User: The target is a nuclear transport factor 2-like protein from Comatulida: MTAANPDPSQLLAQQFTGYFYEKFQSNREQLAPLFEETSTMTFEGACFKGREQIMAKLMSLPMNMQRILSTADCQALDNTFFIVFIVGQVKSDDDHPHGFAETFLLKNVNGQISIMNSFFRLILHNV
The starting nanobody is: QVQLVESGGGLVQPGRSLRLSCAASGYTLSNPLVAWYRQAPGKQRELVASINLGGYTTYADSVKGRFTISRDNGKNTVYLQMNSLKPEDTAVYYCNVPLNDYWGQGTQVTVSS

In silico complex, binder last:
Amino acid sequence: MTAANPDPSQLLAQQFTGYFYEKFQSNREQLAPLFEETSTMTFEGACFKGREQIMAKLMSLPMNMQRILSTADCQALDNTFFIVFIVGQVKSDDDHPHGFAETFLLKNVNGQISIMNSFFRLILHNV
Amino acid sequence: QVQLVESGGGLVQPGRSLRLSCAASGYTLSNPLVAWYRQAPGKQRELVASINLGGYTTYADSVKGRFTISRDNGKNTVYLQMNSLKPEDTAVYYCNVPLNDYWGQGTQVTVSS
């Protein structure tokens, strides 16, 4: 059974994660407009605030870092804010694939999507 | 006032192509998630294709490789190029902005010998 009106949050999650990870791998600087001056990213416990700091951190990561999603879930908090939860595997260079978890708080204003908050964690030993 | 207007439907033979257009007034289609849905007689409406950030696209399995969604920001229009049409593609096709629940009135596509 296909729902008459599929859940917009599920479609948003599929679209956002596909875009984010594709650009992260292929043209990472194009992600900059997604972050605002007030955006915050926690990456492996370290905090980065604002577009400049967040992009500096993302650009410092291996350019061949590839993420493969296993699951992406999304919940609408209201008509403006959406939480996306992601679990997958990440691989770069000759290293073994590692699990990761990533969370985004997205803000939608008239179709313009921005990332307000994000968290990224590697899952190294059966967390 | 927001209006979405679909056009480009019609009657075509199997194997032929059509291009659907969704033009918007009162709303800008350049940034938001935009989708095409279809509804065949007696069936529930189903997602066909979507386009969002930076032109990133998704497709239903039944149309992958045959349909292409695209966006022309200069014309405030989203397109659905439908190639290799099959009788099972017969449906009313709707343009939709999911997060705002905006819908057009639909355009009929009929694929028949």
């Amino acid at each position: 059974m296909t729902a008459a009106n599929p859940d917009p949050s599920q479609l948003l999650a599929q679209q956002f994660t596909g875009y984010f990870y594709e650009k992260f791998q292929s043209n990472r600087e194009q992600l900059a407009p997604l972050f605002e001056e007030t955006s915050t990213m926690t990456f492996e416990g370290a905090c980065f605030k604002g577009r400049e700091q967040i992009m500096a951190k993302l650009m410092s990561l291996p350019m061949n870092m590839q993420r493969i999603l296993s699951t992406a879930d999304c919940q609408a908090l209201d008509n403006t804010f959406f939480i996306v939860f992601i679990v997958g595997q990440v691989k770069s260079d000759d290293d073994h694939p590692h699990g990761f978890a990533e969370t985004f708080l997205l803000k939608n204003v008239n179709g313009q999507i921005s990332i307000m908050n994000s968290f990224f964690r590697l899952i190294l030993h059966n967390v | 006032q927001v209006q979405l207007v679909e056009s480009g439907g019609g009657l075509v033979q199997p194997g032929r192509s059509l291009r659907l257009s969704c033009a918007a007034s009162g709303y800008t289609l350049s940034n938001p998630l935009v989708a095409w849905y279809r509804q065949a007689p007696g069936k529930q409406r189903e997602l066909v294709a979507s386009i969002n950030l930076g032109g990133y696209t998704t497709y239903a399995d039944s149309v992958k490789g045959r349909f292409t969604i695209s966006r022309d920001n200069g014309k405030n229009t989203v397109y659905l190029q439908m190639n290799s049409l099959k009788p099972e593609d017969t449906a009313v096709y709707y343009c939709n902005v999911p997060l705002n629940d905006y819908w057009g009135q639909g355009t009929q596509v009929t694929v028949s010998s």
Where do they meet?

Reply: The nanobody's CDR2 lies along a target helix carrying L11, Q15 and Y19. CDR1 reaches that helix and the target loop around G111, while CDR3 meets target P8, L12, F82 and N108. Numbering is sequential along each chain, with no antibody scheme. Every structure here, and every gain, loss or lack of change, is computed rather than measured. Each mutant is compared with the reference, the best design so far.

User: What does L99K do in CDR3?

Reply: Binder L99 rests against target P8, L12, F82 and N108. The mutant ranks far worse, and no reliable binding arrangement emerges. A charged lysine is probably costly in this largely nonpolar patch.

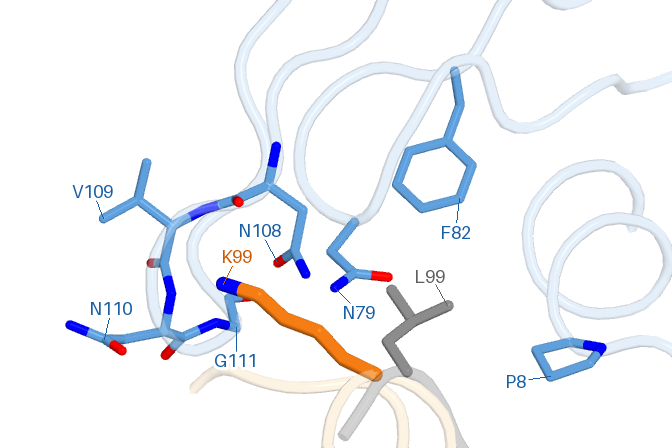
L99K laid onto the earlier design's pose, with the old side chain gray, the new one orange and target residues, including P8, F82 and N108, blue. Each close-up shows one of several predicted models, with close polar atoms joined by dashes; the description keeps to bonds found in a majority of the models.

User: And S50L in CDR2?

Reply: Binder S50 touches target L11 and hydrogen-bonds to Q15 through both backbone and side chain. Leucine is expected to reduce affinity. It touches both residues but forms neither bond, and binder L47 loses contact with L11. Binder T58 gains a bond to Q15, apparently too little to replace the small, polar serine.

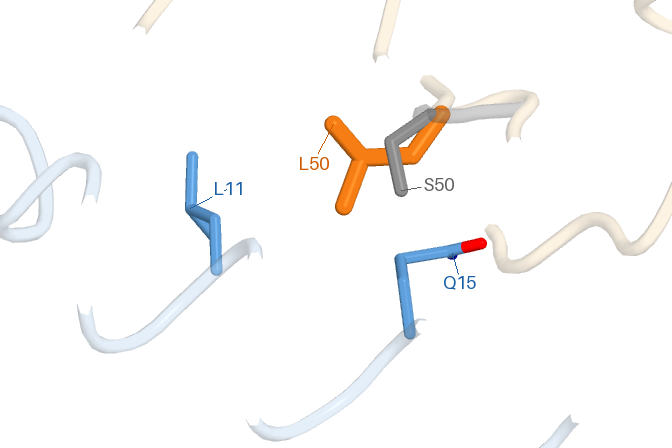
S50L beside target L11 and Q15.

User: What about Y56W?

Reply: In CDR2, Y56 lies along target Q15, G18, Y19 and E22, with its backbone hydrogen-bonded to Q15. The calculation strongly disfavors tryptophan and cannot place the nanobody with confidence. The larger ring may not fit against the helix.

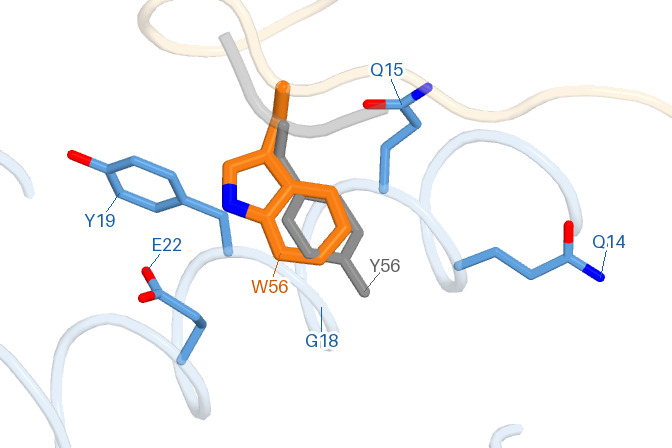
Y56W with target Q15, G18, Y19 and E22.

User: How does L53W fare?

Reply: L53, also in CDR2, sits among target F16, Y19, L34 and I113. This mutant ranks better and becomes the reference. W53 contacts target L12, F16, Y19 and I113, and its broad ring plausibly fills this hydrophobic patch more fully. Binder N52 gains a hydrogen bond to target Q15 and binder W103 reaches target P6, though binder L99 leaves target P8.

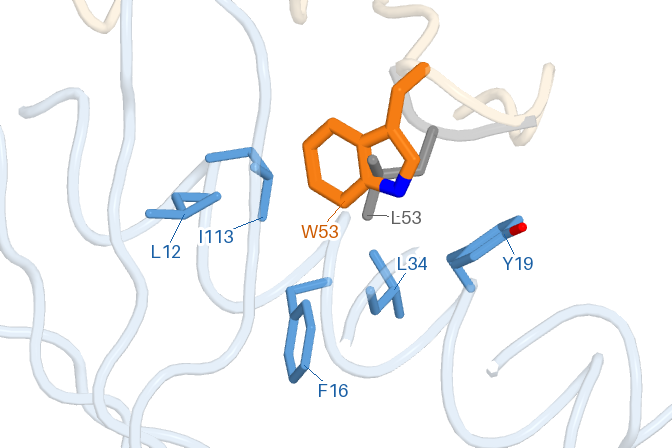
L53W among target L12, F16, Y19, L34 and I113.

User: What happens with Y27H in CDR1?

Reply: Binder Y27 only grazes target N110 and G111. The ranking is about the same, so tyrosine stays. Histidine makes no lasting contact, and although binder L29 and S30 now engage target N110, that brings no clear benefit.

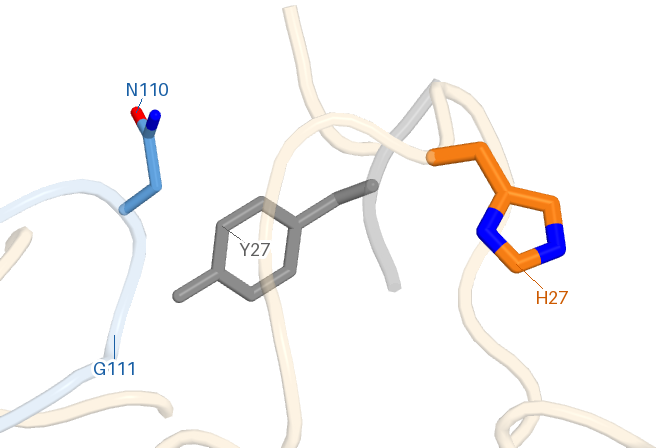
Y27H near target N110 and G111.

User: And L33Y?

Reply: L33 in CDR1 leans on target L11 and Q15. Tyrosine is predicted to be very harmful, leaving no dependable model of the complex. There is probably too little room for its ring beside the helix.

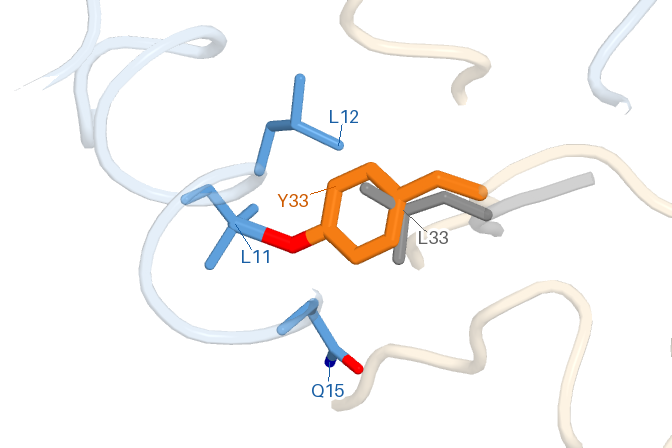
L33Y with target L11, L12 and Q15.

User: What does Y27W do?

Reply: Binder Y27 again starts at the fringe of target N110 and G111. Tryptophan is predicted to be harmless but is not kept. It finds no stable contact, while binder L29 touches N110. As with histidine, the ring seems to matter little in this reference.

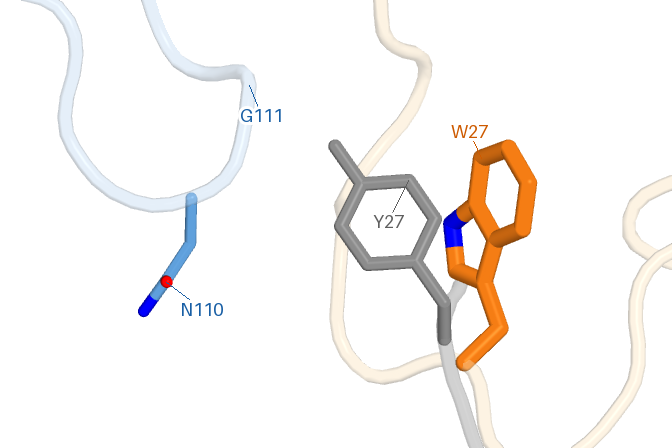
Y27W near target N110 and G111.

User: How about L99V?

Reply: Binder L99 now contacts target L12, F82 and N108. The mutant is inferior by the score. Valine retains only F82, suggesting it is too short to span the patch. New contacts from binder N31 to target G111 and binder L33 to target L12 do not compensate.

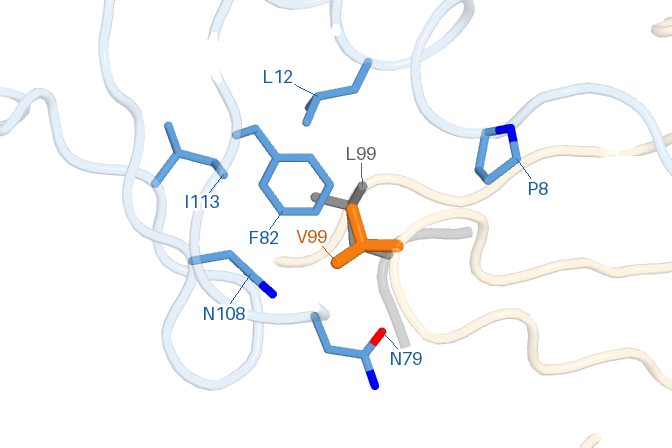
L99V with target L12, F82 and N108.

User: And its CDR3 neighbor, with P98L?

Reply: Binder P98 sits against target P8 and L11. Leucine ranks worse, although it touches the same residues. Binder Y27 gains a hydrogen bond to the target N110 backbone, and binder W103 loses target P6. The local contacts do not explain the result, but proline's rigidity may help shape the loop.

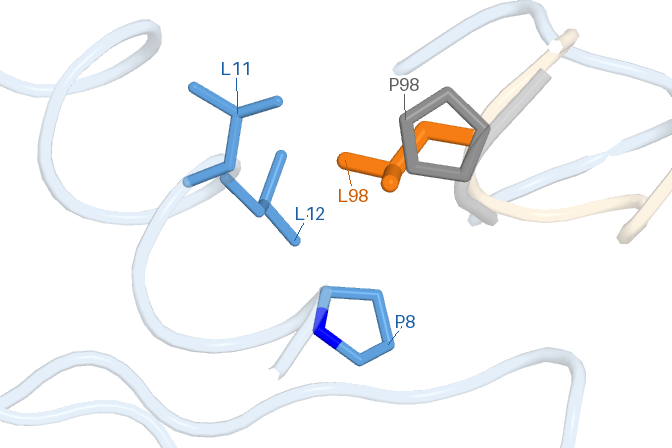
P98L beside target P8, L11 and L12.

User: What about G54A in CDR2?

Reply: Binder G54 just brushes target Y19. The calculation is indifferent to alanine, so glycine remains. The added methyl group rests on Y19 and binder N31 reaches target G111, but these contacts seem to add little.

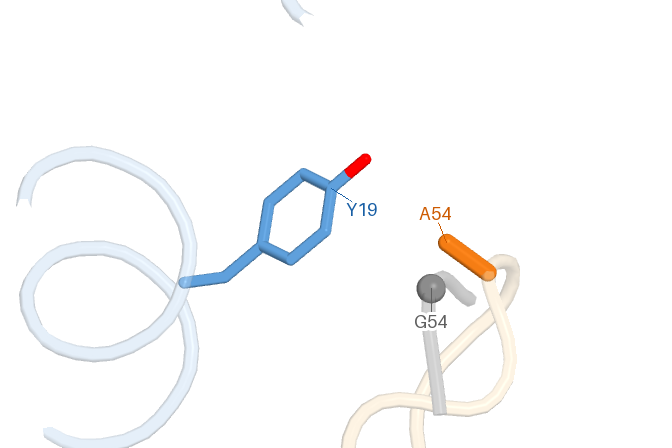
G54A next to target Y19.

User: How does T58I fare?

Reply: T58 in CDR2 contacts target Q15. Isoleucine is expected to enhance affinity, and it joins W53 in the reference. It covers target Q14 as well as Q15, probably because a larger nonpolar side chain can lie against the methylene groups of both glutamines.

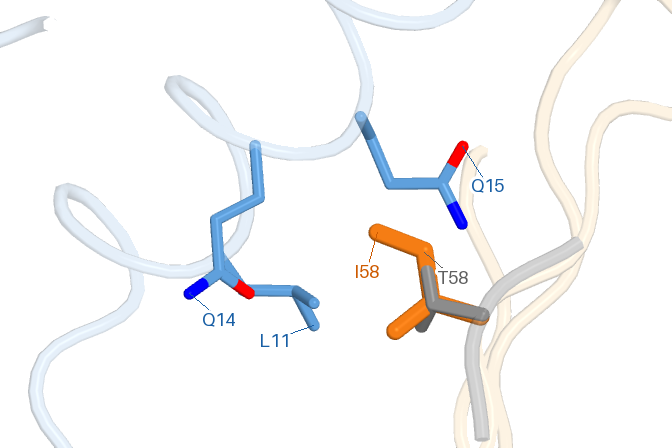
T58I with target L11, Q14 and Q15.

User: What does N100Q do?

Reply: N100 in CDR3 scarcely reaches target N108. Glutamine is favored by the calculation and is carried forward. It hydrogen-bonds to target N108, N110 and the G111 backbone, and nestles against N110 and G111. The extra methylene likely brings its amide within range of this polar loop. Binder Y27 also bonds to the N110 backbone, while binder N31 and Y56 gain contact with target Q112 and Q15, respectively.

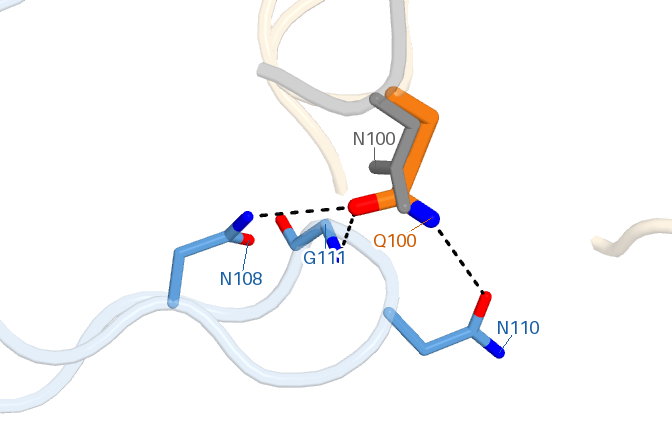
N100Q with target N108, N110 and G111.

User: And Y56F?

Reply: Binder Y56 covers target Q15, G18, Y19 and E22. Phenylalanine ranks about level, leaving the reference unchanged. It preserves the backbone bond to Q15 and the packing against G18, Y19 and E22. The hydroxyl appears dispensable, and the contrast with tryptophan suggests that ring size matters more.

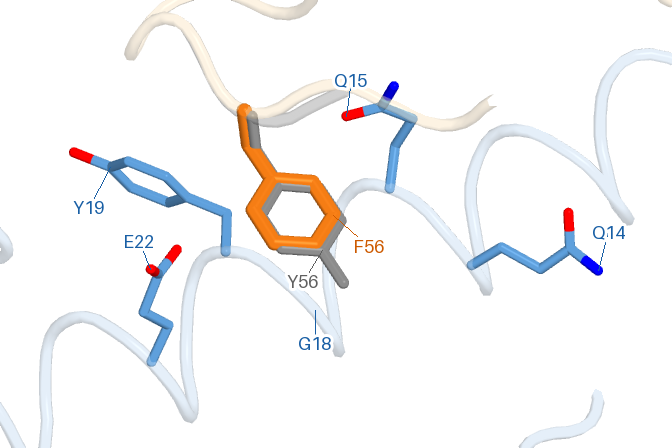
Y56F with target Q15, G18, Y19 and E22.

User: What happens with L99I?

Reply: In this reference, binder L99 touches target L12, F82, N108 and I113, and its backbone hydrogen-bonds to N108. Isoleucine is disfavored by the calculation. It picks up target N79 but loses I113 and the backbone bond. Binder P98 gains target P8, while binder Y27 and N31 lose target N110 and Q112. Branching closer to the backbone probably spoils the fit despite the unchanged size.

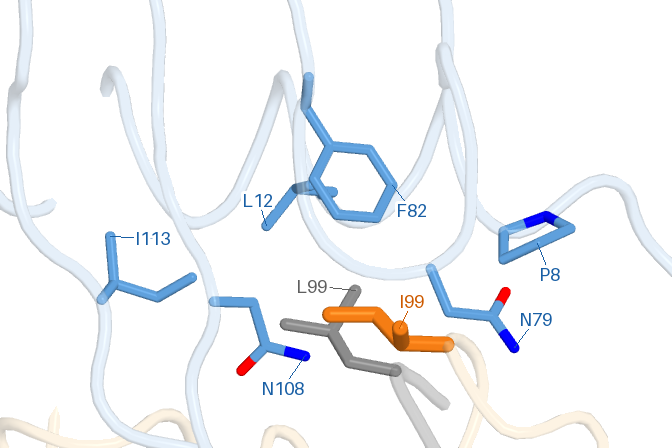
L99I among target L12, N79, F82, N108 and I113.

User: How about I58L?

Reply: Binder I58 lies over target Q14 and Q15. Predicted affinity hardly changes, and isoleucine stays. Leucine touches the same pair, although binder N31 loses target Q112. This position seems to accept either branching pattern.

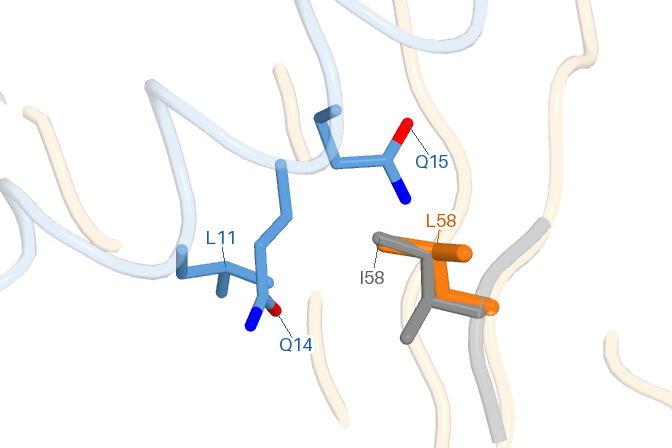
I58L with target L11, Q14 and Q15.

User: What does L99V do with Q100 present?

Reply: Binder L99 starts against target L12, F82, N108 and I113, with its backbone bond to N108. Valine again ranks worse. It keeps only the packing with F82 and N108, while binder Q100 loses its hold on target G111 and binder N31 leaves target Q112. Like isoleucine, valine branches near the backbone, and its shorter reach may also unsettle its neighbor.

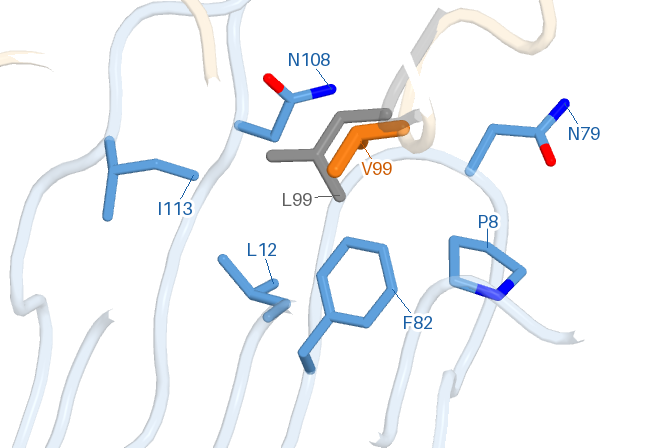
L99V among target L12, F82, N108 and I113.

User: And N31S in CDR1?

Reply: Binder N31 rests on target Q112. The substitution is about neutral by the score and is not adopted. Serine trades that packing for a hydrogen bond to Q112, apparently an even exchange.

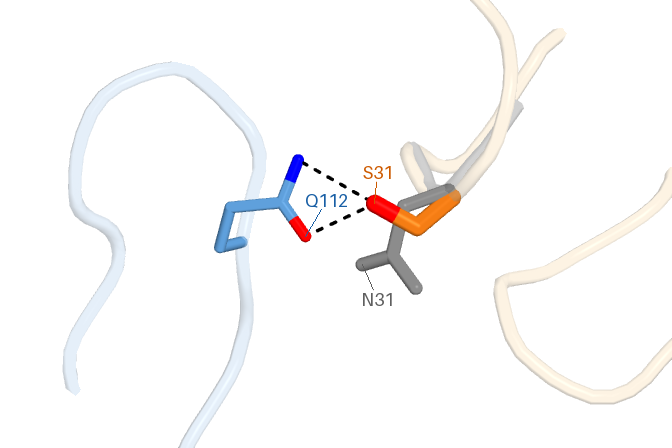
N31S beside target Q112.

User: What about P98D?

Reply: Binder P98 now only skims target P8 and L11. Aspartate is predicted to be harmful. It contacts both, and binder L99 regains P8. However, hydrogen bonds from binder L99 to target N108 and binder D101 to target N5 disappear, as does the packing of binder Y56 against target Q15. A charge may suit these nonpolar neighbors poorly, but since leucine also ranks worse, losing proline's constraint is the likelier shared cause.

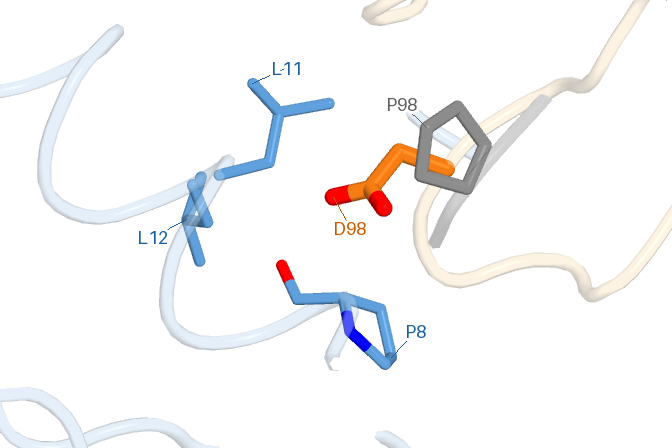
P98D beside target P8, L11 and L12.

User: Which design ranks best overall?

Reply: The one combining L53W, T58I and N100Q, which ranks far better than the start and has a confidently predicted interface. Its sequence is: QVQLVESGGGLVQPGRSLRLSCAASGYTLSNPLVAWYRQAPGKQRELVASINWGGYTIYADSVKGRFTISRDNGKNTVYLQMNSLKPEDTAVYYCNVPLQDYWGQGTQVTVSS

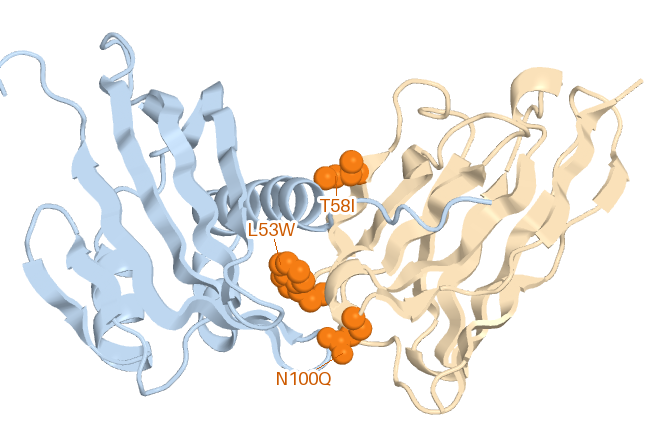
The whole final complex, with the target pale blue, the binder pale orange and the side chains changed by L53W, T58I and N100Q as orange spheres.

User: What does this target want from a binder?

Reply: The predictions favor well-fitted hydrophobic side chains flanked by hydrogen bonds. Binder position 53 prefers a large aromatic, tryptophan, against target F16, Y19 and I113. Position 99 prefers leucine against target L12 and F82. Position 58 suits isoleucine or leucine over target Q14 and Q15, and position 56 suits tyrosine or phenylalanine along the helix. For polar contacts, they favor a small serine at 50, facing target Q15, and a glutamine at 100, long enough to reach target N108, N110 and G111.

The substitutions tried at binder positions 27, 31 and 54 make little difference. The predictions argue against lysine, valine or isoleucine at 99, against replacing proline 98 with leucine or aspartate, and against the added bulk of L33Y, S50L and Y56W beside the target helix.